User: An arginine juts from an arginine-rich loop on my target, a luciferase domain-containing protein from an unclassified Rhodococcus. How does this 70-residue minibinder meet it?

Target: MAPYPIPHRQTGDTAGPEGVAALSGLLESYASASEGRMYMARSRFERRGEALFVADDFRTTPVLRKSGGELVHVHSGDGSLHVVTDLSDAQAIIDAGWGELHPLAGRPLVGLPEPYVLLYSPRDKGDLRQISLIVDRVVRSALQRPS

Starting binder: SLFERNARRLVSLSEEILRMAFESGIATRLEFDYLMDFIDFLREALDEGEDVRNHLDRLRMIYRNIRAAL

In silico complex, binder last:
């Protein structure tokens, strides 16, 4: 498993407690601003963490229904994340080197959705900005209306 | 409580059926190890009185999937 993103461009601005707090605050802000379409709750997949969920009435895709609405959570230990995405977003994340597929994603016996992507921990402010943009895209994709 | 007793029964049944699935070759080693870790977490969390309702909902789905595969 590759737990951290590469590139190594900066020092000192790693995903320590400040990075974790920034990502957690970002998730809370999506819930706050969503007018009831998203909420924070105890993760279904993480042991003791909270996650950002899409509310039941807005789970318009099979992957969101399989995840029970769970979309994103941040690991408090290192600032990596798991995200539930559509296939194109997962492909883009993996191809750009920002994450990897969970090795058990989509396995019927395991109860994880597919795609289910680990986003690598941001190591500096540049990584944090990029990871935040990825999370924003995941949220926006999840709330897209079918057309 | 009734909730706690039912939750512990589900955890015990899930472990039993998971071991059967592994011994029969239906579950891979990686799947077995992952799910046993989840089951161990649930036992610990129930002992500590933690809120695991979302986790138990997931475990019920897992149980049904394993049973269907046997």
């Amino acid at each position: 498993m590759a737990p951290y993103p590469i590139p190594h461009r900066q020092t000192g601005d790693t995903a320590g407690p400040e990075g974790v707090a920034a990502l957690s605050g970002l998730l809370e802000s999506y819930a706050s601003a969503s007018e009831g379409r998203m909420y924070m709750a105890r993760s279904r997949f993480e042991r003791r963490g909270e996650a950002l969920f899409v509310a039941d009435d807005f789970r318009t895709t099979p992957v969101l229904r399989k995840s029970g609405g769970e979309l994103v959570h941040v690991h408090s230990g290192d600032g990596s994340l798991h995200v539930v995405t559509d296939l194109s977003d997962a492909q883009a994340i993996i191809d750009a080197g920002w994450g990897e597929l969970h090795p058990l994603a989509g396995r019927p016996l395991v109860g994880l959705p597919e795609p289910y992507v680990l986003l690598y921990s941001p190591r500096d402010k540049g990584d944090l900005r990029q990871i935040s943009l990825i999370v924003d895209r995941v949220v926006r994709s999840a709330l897209q209306r079918p057309s | 409580s009734l909730f706690e007793r039912n939750a512990r029964r589900l955890v015990s049944l899930s472990e039993e059926i998971l071991r059967m699935a592994f011994e029969s070759g239906i579950a891979t080693r990686l799947e077995f190890d992952y799910l046993m870790d989840f089951i161990d977490f649930l036992r610990e969390a129930l002992d500590e009185g933690e809120d695991v309702r979302n986790h138990l909902d997931r475990l019920r789905m897992i149980y049904r999937n394993i049973r269907a595969a046997l």

Reply: That is the target's Arg47. The binder's second and third helices lie against its loop, Arg42 to Arg48, and a largely nonpolar patch from Leu104 to Leu112. Every structure and binding effect here is a computational prediction, not a measurement.

User: Starting from that binder, are Tyr34→Val, Phe41→Ala and Glu44→Lys together expected to increase affinity?

Reply: No, a large decrease is expected. Tyr34 originally rests on the target's Leu104 and Val110, Phe41 on its Arg47 and Arg48, and Glu44 grazes its Arg48. The variant has no reliable placement, so lost rings and reversed charge are only suspects.

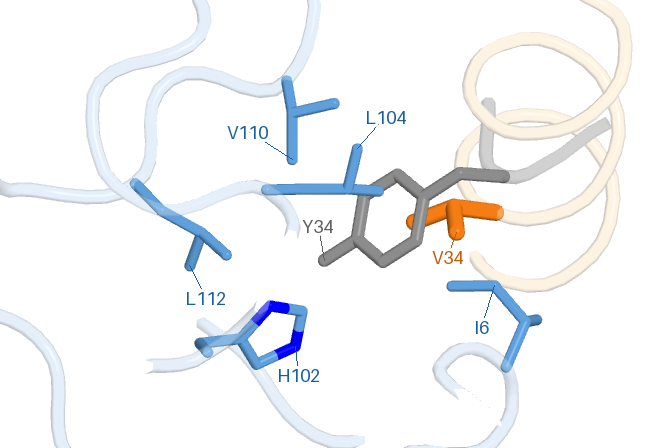
Tyr34→Val near the target's Leu104, Val110 and Leu112, with the old side chain gray, the new one orange and target residues blue. Only one of the repeated predictions is pictured each time, with dashes for its possible hydrogen bonds; the text counts only contacts that most of the models share.

User: How is binding affected by Leu30→Phe, Glu31→Gln and Phe41→Tyr?

Reply: Very negatively, in the prediction. The original residues touch the target's Leu104, Val110 and Arg47–Arg48, respectively. Again the complex is too uncertain to show new contacts or single out a cause.

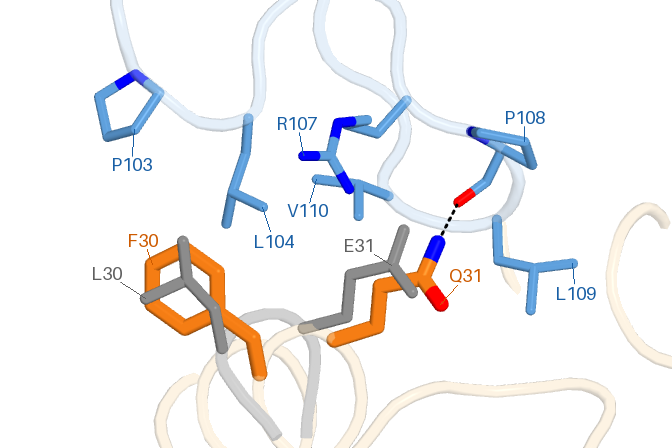
Glu31→Gln and Leu30→Phe near the target's Leu104, Arg107 and Val110.

User: Is Ile66→Asp a gain-of-affinity change?

Reply: No, it reduces predicted affinity. Ile66 lies against the target's Leu109. Aspartate hydrogen-bonds to that residue's backbone and touches the target's Pro108, but a charge probably suits this greasy spot poorly.

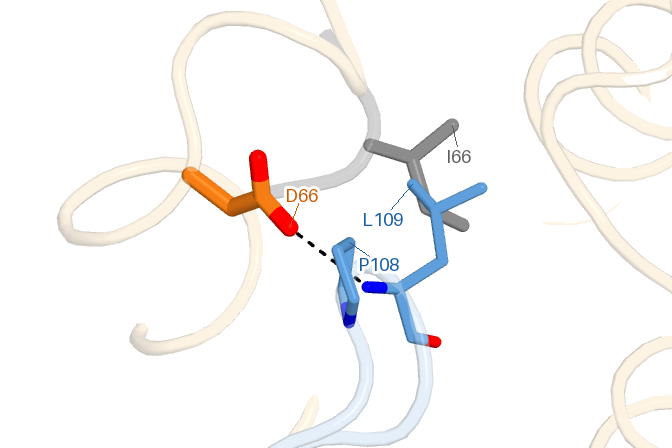
Ile66→Asp beside the target's Pro108 and Leu109, with the old binder laid onto the new pose.

User: Does Arg58→Tyr make the association less stable?

Reply: No, the modelled association becomes more stable, and this is now the working design. Tyrosine keeps arginine's contacts with the target's Arg44 and Phe45 and its hydrogen bond to the Val110 backbone, while also reaching Gly111. A neutral ring plausibly fits better than a positive charge beside the target's arginines.

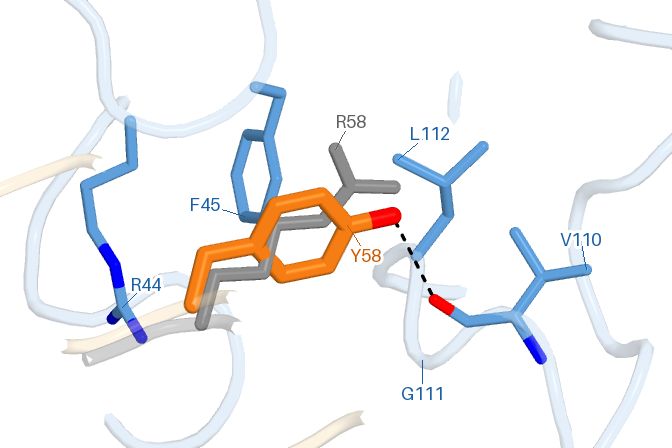
Arg58→Tyr among the target's Arg44, Phe45, Val110 and Gly111.

User: Should adding Phe38→Leu, Glu44→Asp and Ile62→Phe increase affinity?

Reply: No, a large decrease is expected. Leu38 loses phenylalanine's light touch on the target's Arg44 and Phe45, and the shorter Asp44 loses a salt bridge to its Arg48. Phe62 only brushes the target's Leu109, where isoleucine also brushes Val110. Any of these could contribute.

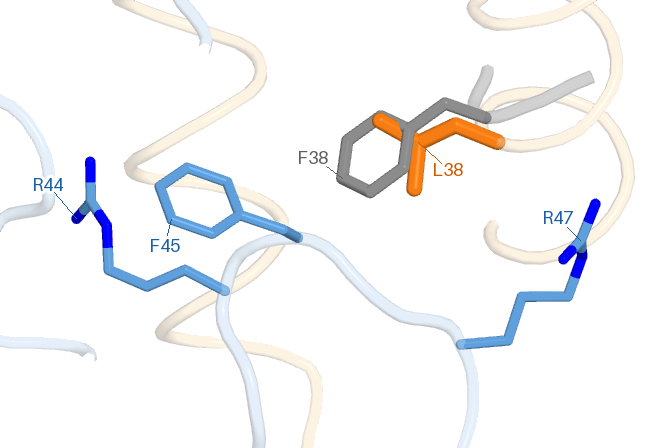
Phe38→Leu near the target's Arg44, Phe45 and Arg47.

User: How is binding affected by Leu35→Arg, Glu44→Lys and Ile66→Leu?

Reply: Negatively, by prediction. Arg35 retains contact with the target's Val110 and adds a backbone hydrogen bond there, while Leu66 stays on its Leu109. Lys44 gives up the salt bridge to the target's Arg48, a plausible but unisolated cause.

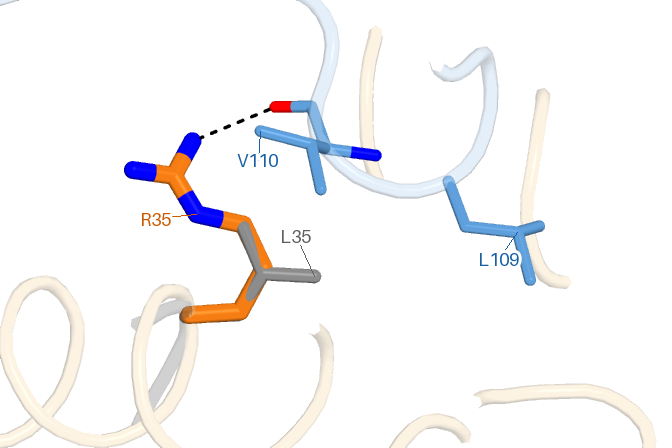
Leu35→Arg beside the target's Leu109 and Val110.

User: Do His55→Lys, Tyr58→Phe and Met61→Tyr bring an affinity gain?

Reply: No, predicted affinity falls. Lys55 preserves hydrogen bonds to the target's Ser43, Glu46 and Arg47 backbones, and Tyr61 stays against its Gly111. Phe58, lacking a hydroxyl, loses the bond to the target's Val110. That loss or lysine's charge among arginines may be responsible.

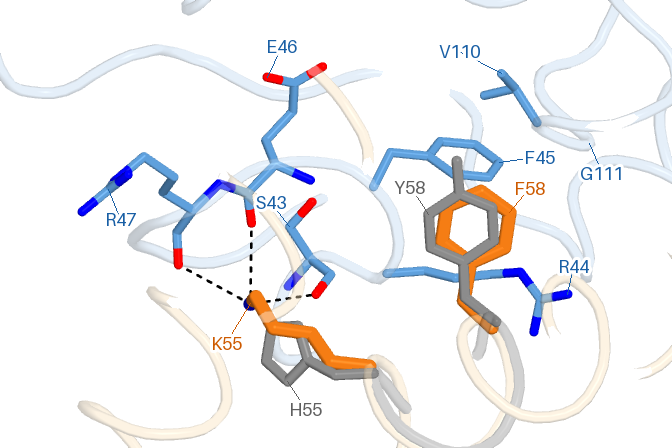
His55→Lys and Tyr58→Phe near the target's Ser43 to Arg47, Val110 and Gly111.

User: Does Leu13→Glu destabilize the association?

Reply: No, computed stability is about the same. This position is on the binder's first helix, and neither side chain makes lasting contact with the target.

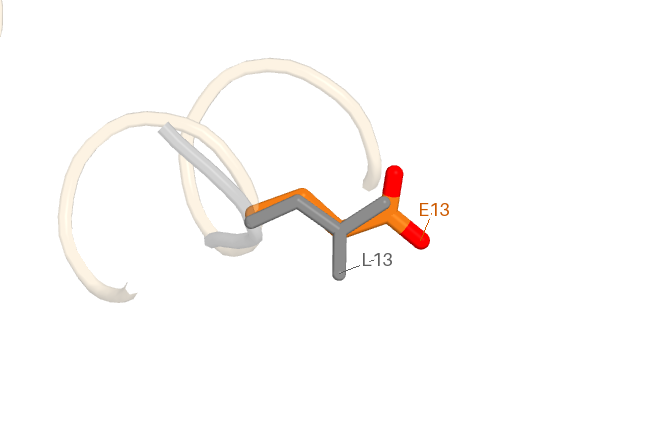
Leu13→Glu, with no target residue close enough to draw.

User: Is Ala69→Pro expected to increase affinity?

Reply: No, a decrease is expected. Alanine's faint contact with the target's Leu109 disappears. Proline lacks the backbone hydrogen a helix needs, so it may also disturb the end of the binder's third helix.

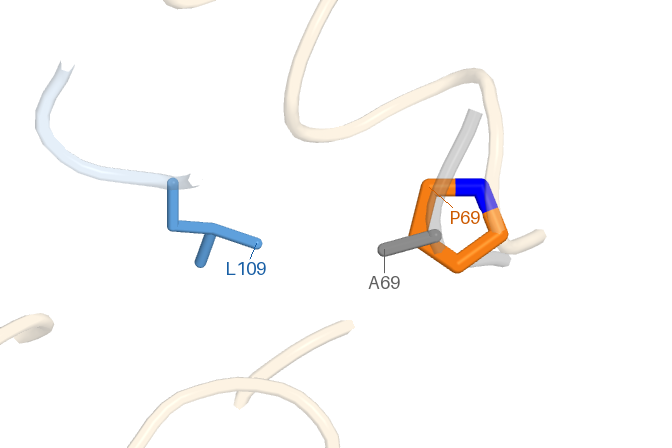
Ala69→Pro near the target's Leu109.

User: How does Ala69→Val affect binding?

Reply: It doesn't, really, in the prediction. Valine skims the target's Leu109 as alanine does, so extra nonpolar bulk seems to buy nothing.

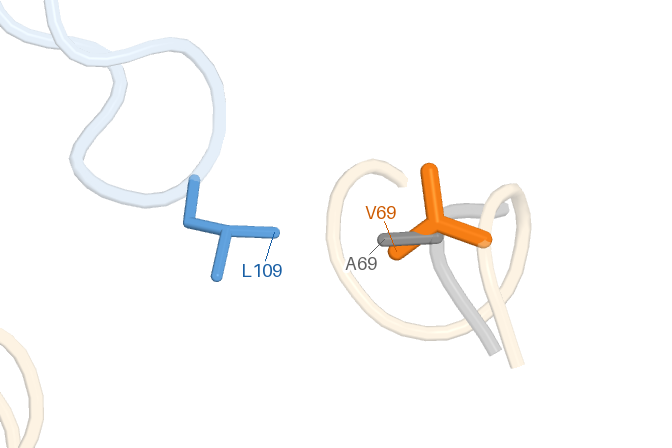
Ala69→Val near the target's Leu109.

User: Is Asn65→Arg a gain-of-affinity change?

Reply: No, it lowers predicted affinity. Both residues hydrogen-bond to the target's Pro108 backbone, but arginine leans on its Gly111 instead of Leu109. The binder's Glu31 also loses a salt bridge to the target's Arg107. The compact, neutral side chain apparently fits better.

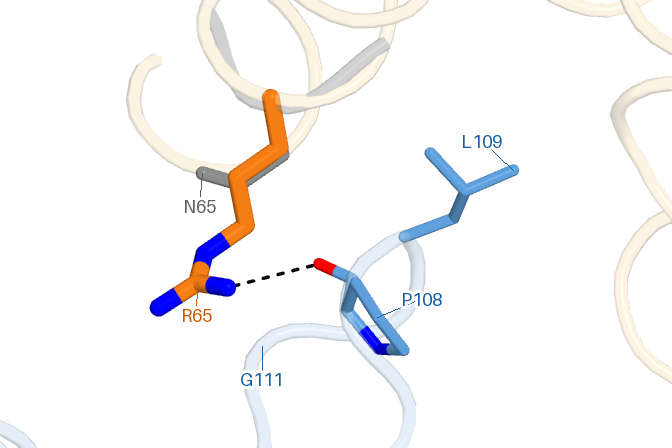
Asn65→Arg beside the target's Pro108, Leu109 and Gly111.

User: Do Phe38→Tyr, Phe41→Gln and His55→Gln make the association less stable?

Reply: No, it is predicted to become more stable, and all three enter the working design. Tyr38 turns a glancing contact into a hydrogen bond to the target's Arg44 backbone and packing against its Phe45. Gln41 hydrogen-bonds to the target's Arg47, which phenylalanine only lies against. Gln55 surrenders histidine's backbone bonds and merely grazes the loop.

The binder's Glu44 and Glu48 gain salt bridges to the target's Arg47, while the binder's Asp37 loses its own and Glu50 lets go of the target's Arg42. This regrouping may explain the gain, but no single change can take the credit.

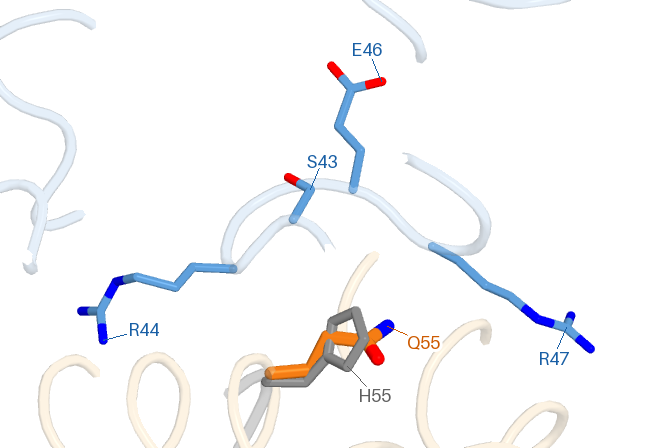
His55→Gln beside the target's Ser43, Arg44, Glu46 and Arg47.

User: Are Leu35→Glu, Glu48→Ser and Glu50→Tyr expected to raise affinity further?

Reply: No, a large decrease is expected. Ser48 and Tyr50 both abandon salt bridges to the target's Arg47, and Glu35 puts a charge against its nonpolar Val110. Either could be costly.

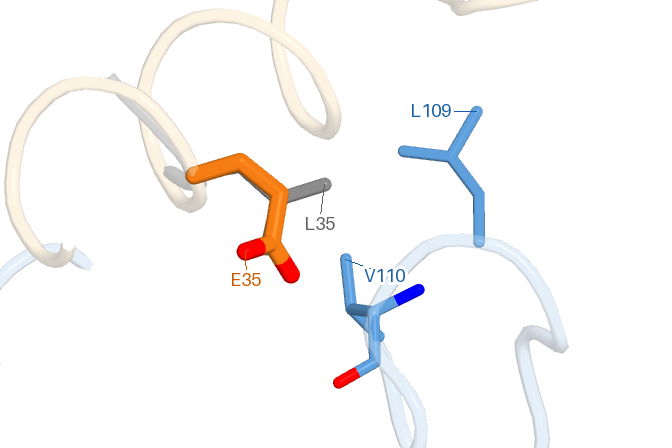
Leu35→Glu beside the target's Leu109 and Val110.

User: How is binding affected by Asp33→Asn, Glu48→His and Ile66→Ala?

Reply: Hardly at all, as modelled. Asn33 loses a marginal contact with the target's Ile6, His48 forfeits the salt bridge to its Arg47, and Ala66 only just reaches its Leu109. The binder's Leu18 and Leu35 now touch that leucine, perhaps compensating. Neither Glu48 nor Ile66 looks indispensable.

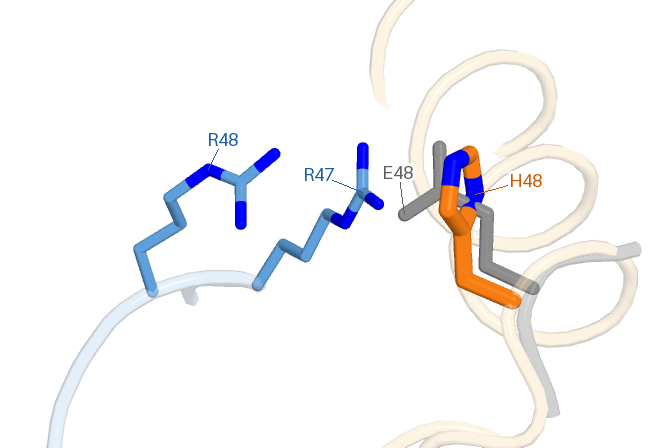
Glu48→His near the target's Arg47 and Arg48.

User: Do Leu30→Phe, Glu48→Arg and Ala69→Glu give an affinity gain?

Reply: No, predicted affinity drops sharply. Arg48 replaces a salt bridge with a positive charge near the target's Arg47 and Arg48, suggesting repulsion. Phe30 keeps the target's Leu104 but trades its Pro5 for Pro103, and Glu69 presses a charge onto its Leu109, so the blame may be shared.

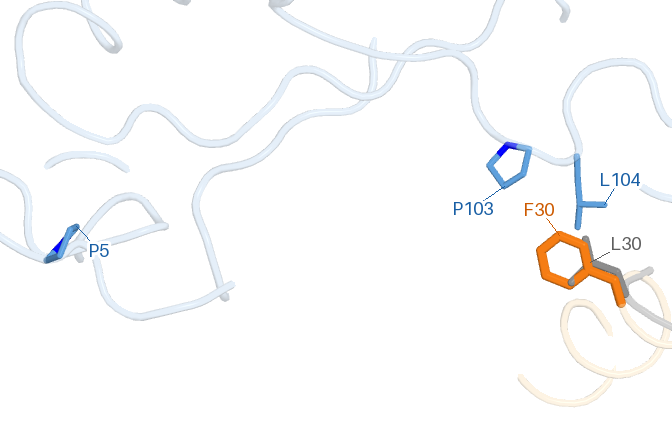
Leu30→Phe near the target's Pro5, Pro103 and Leu104.

User: Do Gln41→Ser, Ala45→Arg and Gln55→Ile make the association less stable?

Reply: Yes, much less stable in the prediction. Ser41 loses the hydrogen bond to the target's Arg47, and Ile55 settles against its Arg44. Where alanine touches the target's Arg47, Arg45 bonds to that backbone but brings like charge close to its Arg42. The binder's Glu48 and Glu50 also lose their salt bridges, so disruption around the arginine loop is a likely cause.

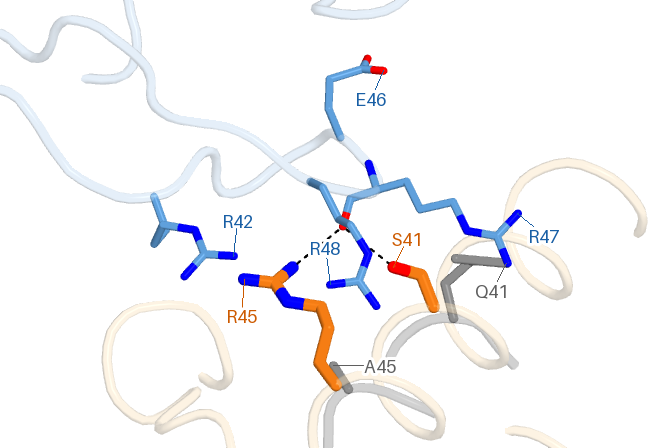
Ala45→Arg and Gln41→Ser near the target's Arg42, Arg47 and Arg48.

User: Is Leu30→Thr expected to increase affinity?

Reply: No, essentially no change is expected. Threonine still meets the target's Leu104, and losing contact with its Pro5 seems to cost little.

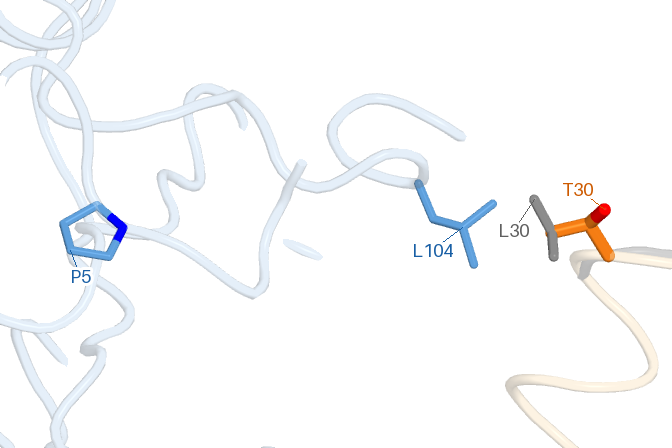
Leu30→Thr beside the target's Pro5 and Leu104.

User: Which design comes out best overall?

Reply: The working design with Arg58→Tyr, Phe38→Tyr, Phe41→Gln and His55→Gln. It is predicted to bind far better than the start, with a confidently modelled interface.

Final binder: SLFERNARRLVSLSEEILRMAFESGIATRLEFDYLMDYIDQLREALDEGEDVRNQLDYLRMIYRNIRAAL

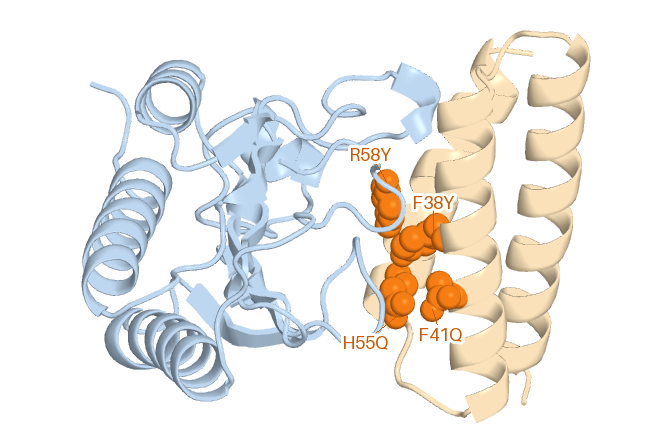
The whole final complex, with the target pale blue, the binder pale orange and side chains that differ from the start as orange spheres.

User: What does this target want from a binder?

Reply: The predictions favor acidic and neutral polar groups around the target's Arg47, supplied by the binder's Gln41, Glu44, Glu48 and Glu50, with a small Ala45 alongside. They also favor rings that can hydrogen-bond: the binder's Tyr58 and Tyr38 lie against the target's Phe45 and bond to its Val110 and Arg44 backbones, respectively. Of the two, only Tyr58 shows a benefit in isolation.

On the target's nonpolar patch, the favored design places Tyr34 and Leu35 against Val110, a compact Asn65 at the Pro108 backbone, and Ile66 on Leu109. The binder's Glu31 pairs with the target's Arg107 nearby. Binder positions 13, 30, 66 and 69 tolerate some changes without predicted gain.

The predictions argue against aspartate at binder position 66, arginine at 65 and proline at 69. Less directly, since these changes come in groups, they discourage adding positive charge near the target's arginine loop or removing several of Arg47's partners at once.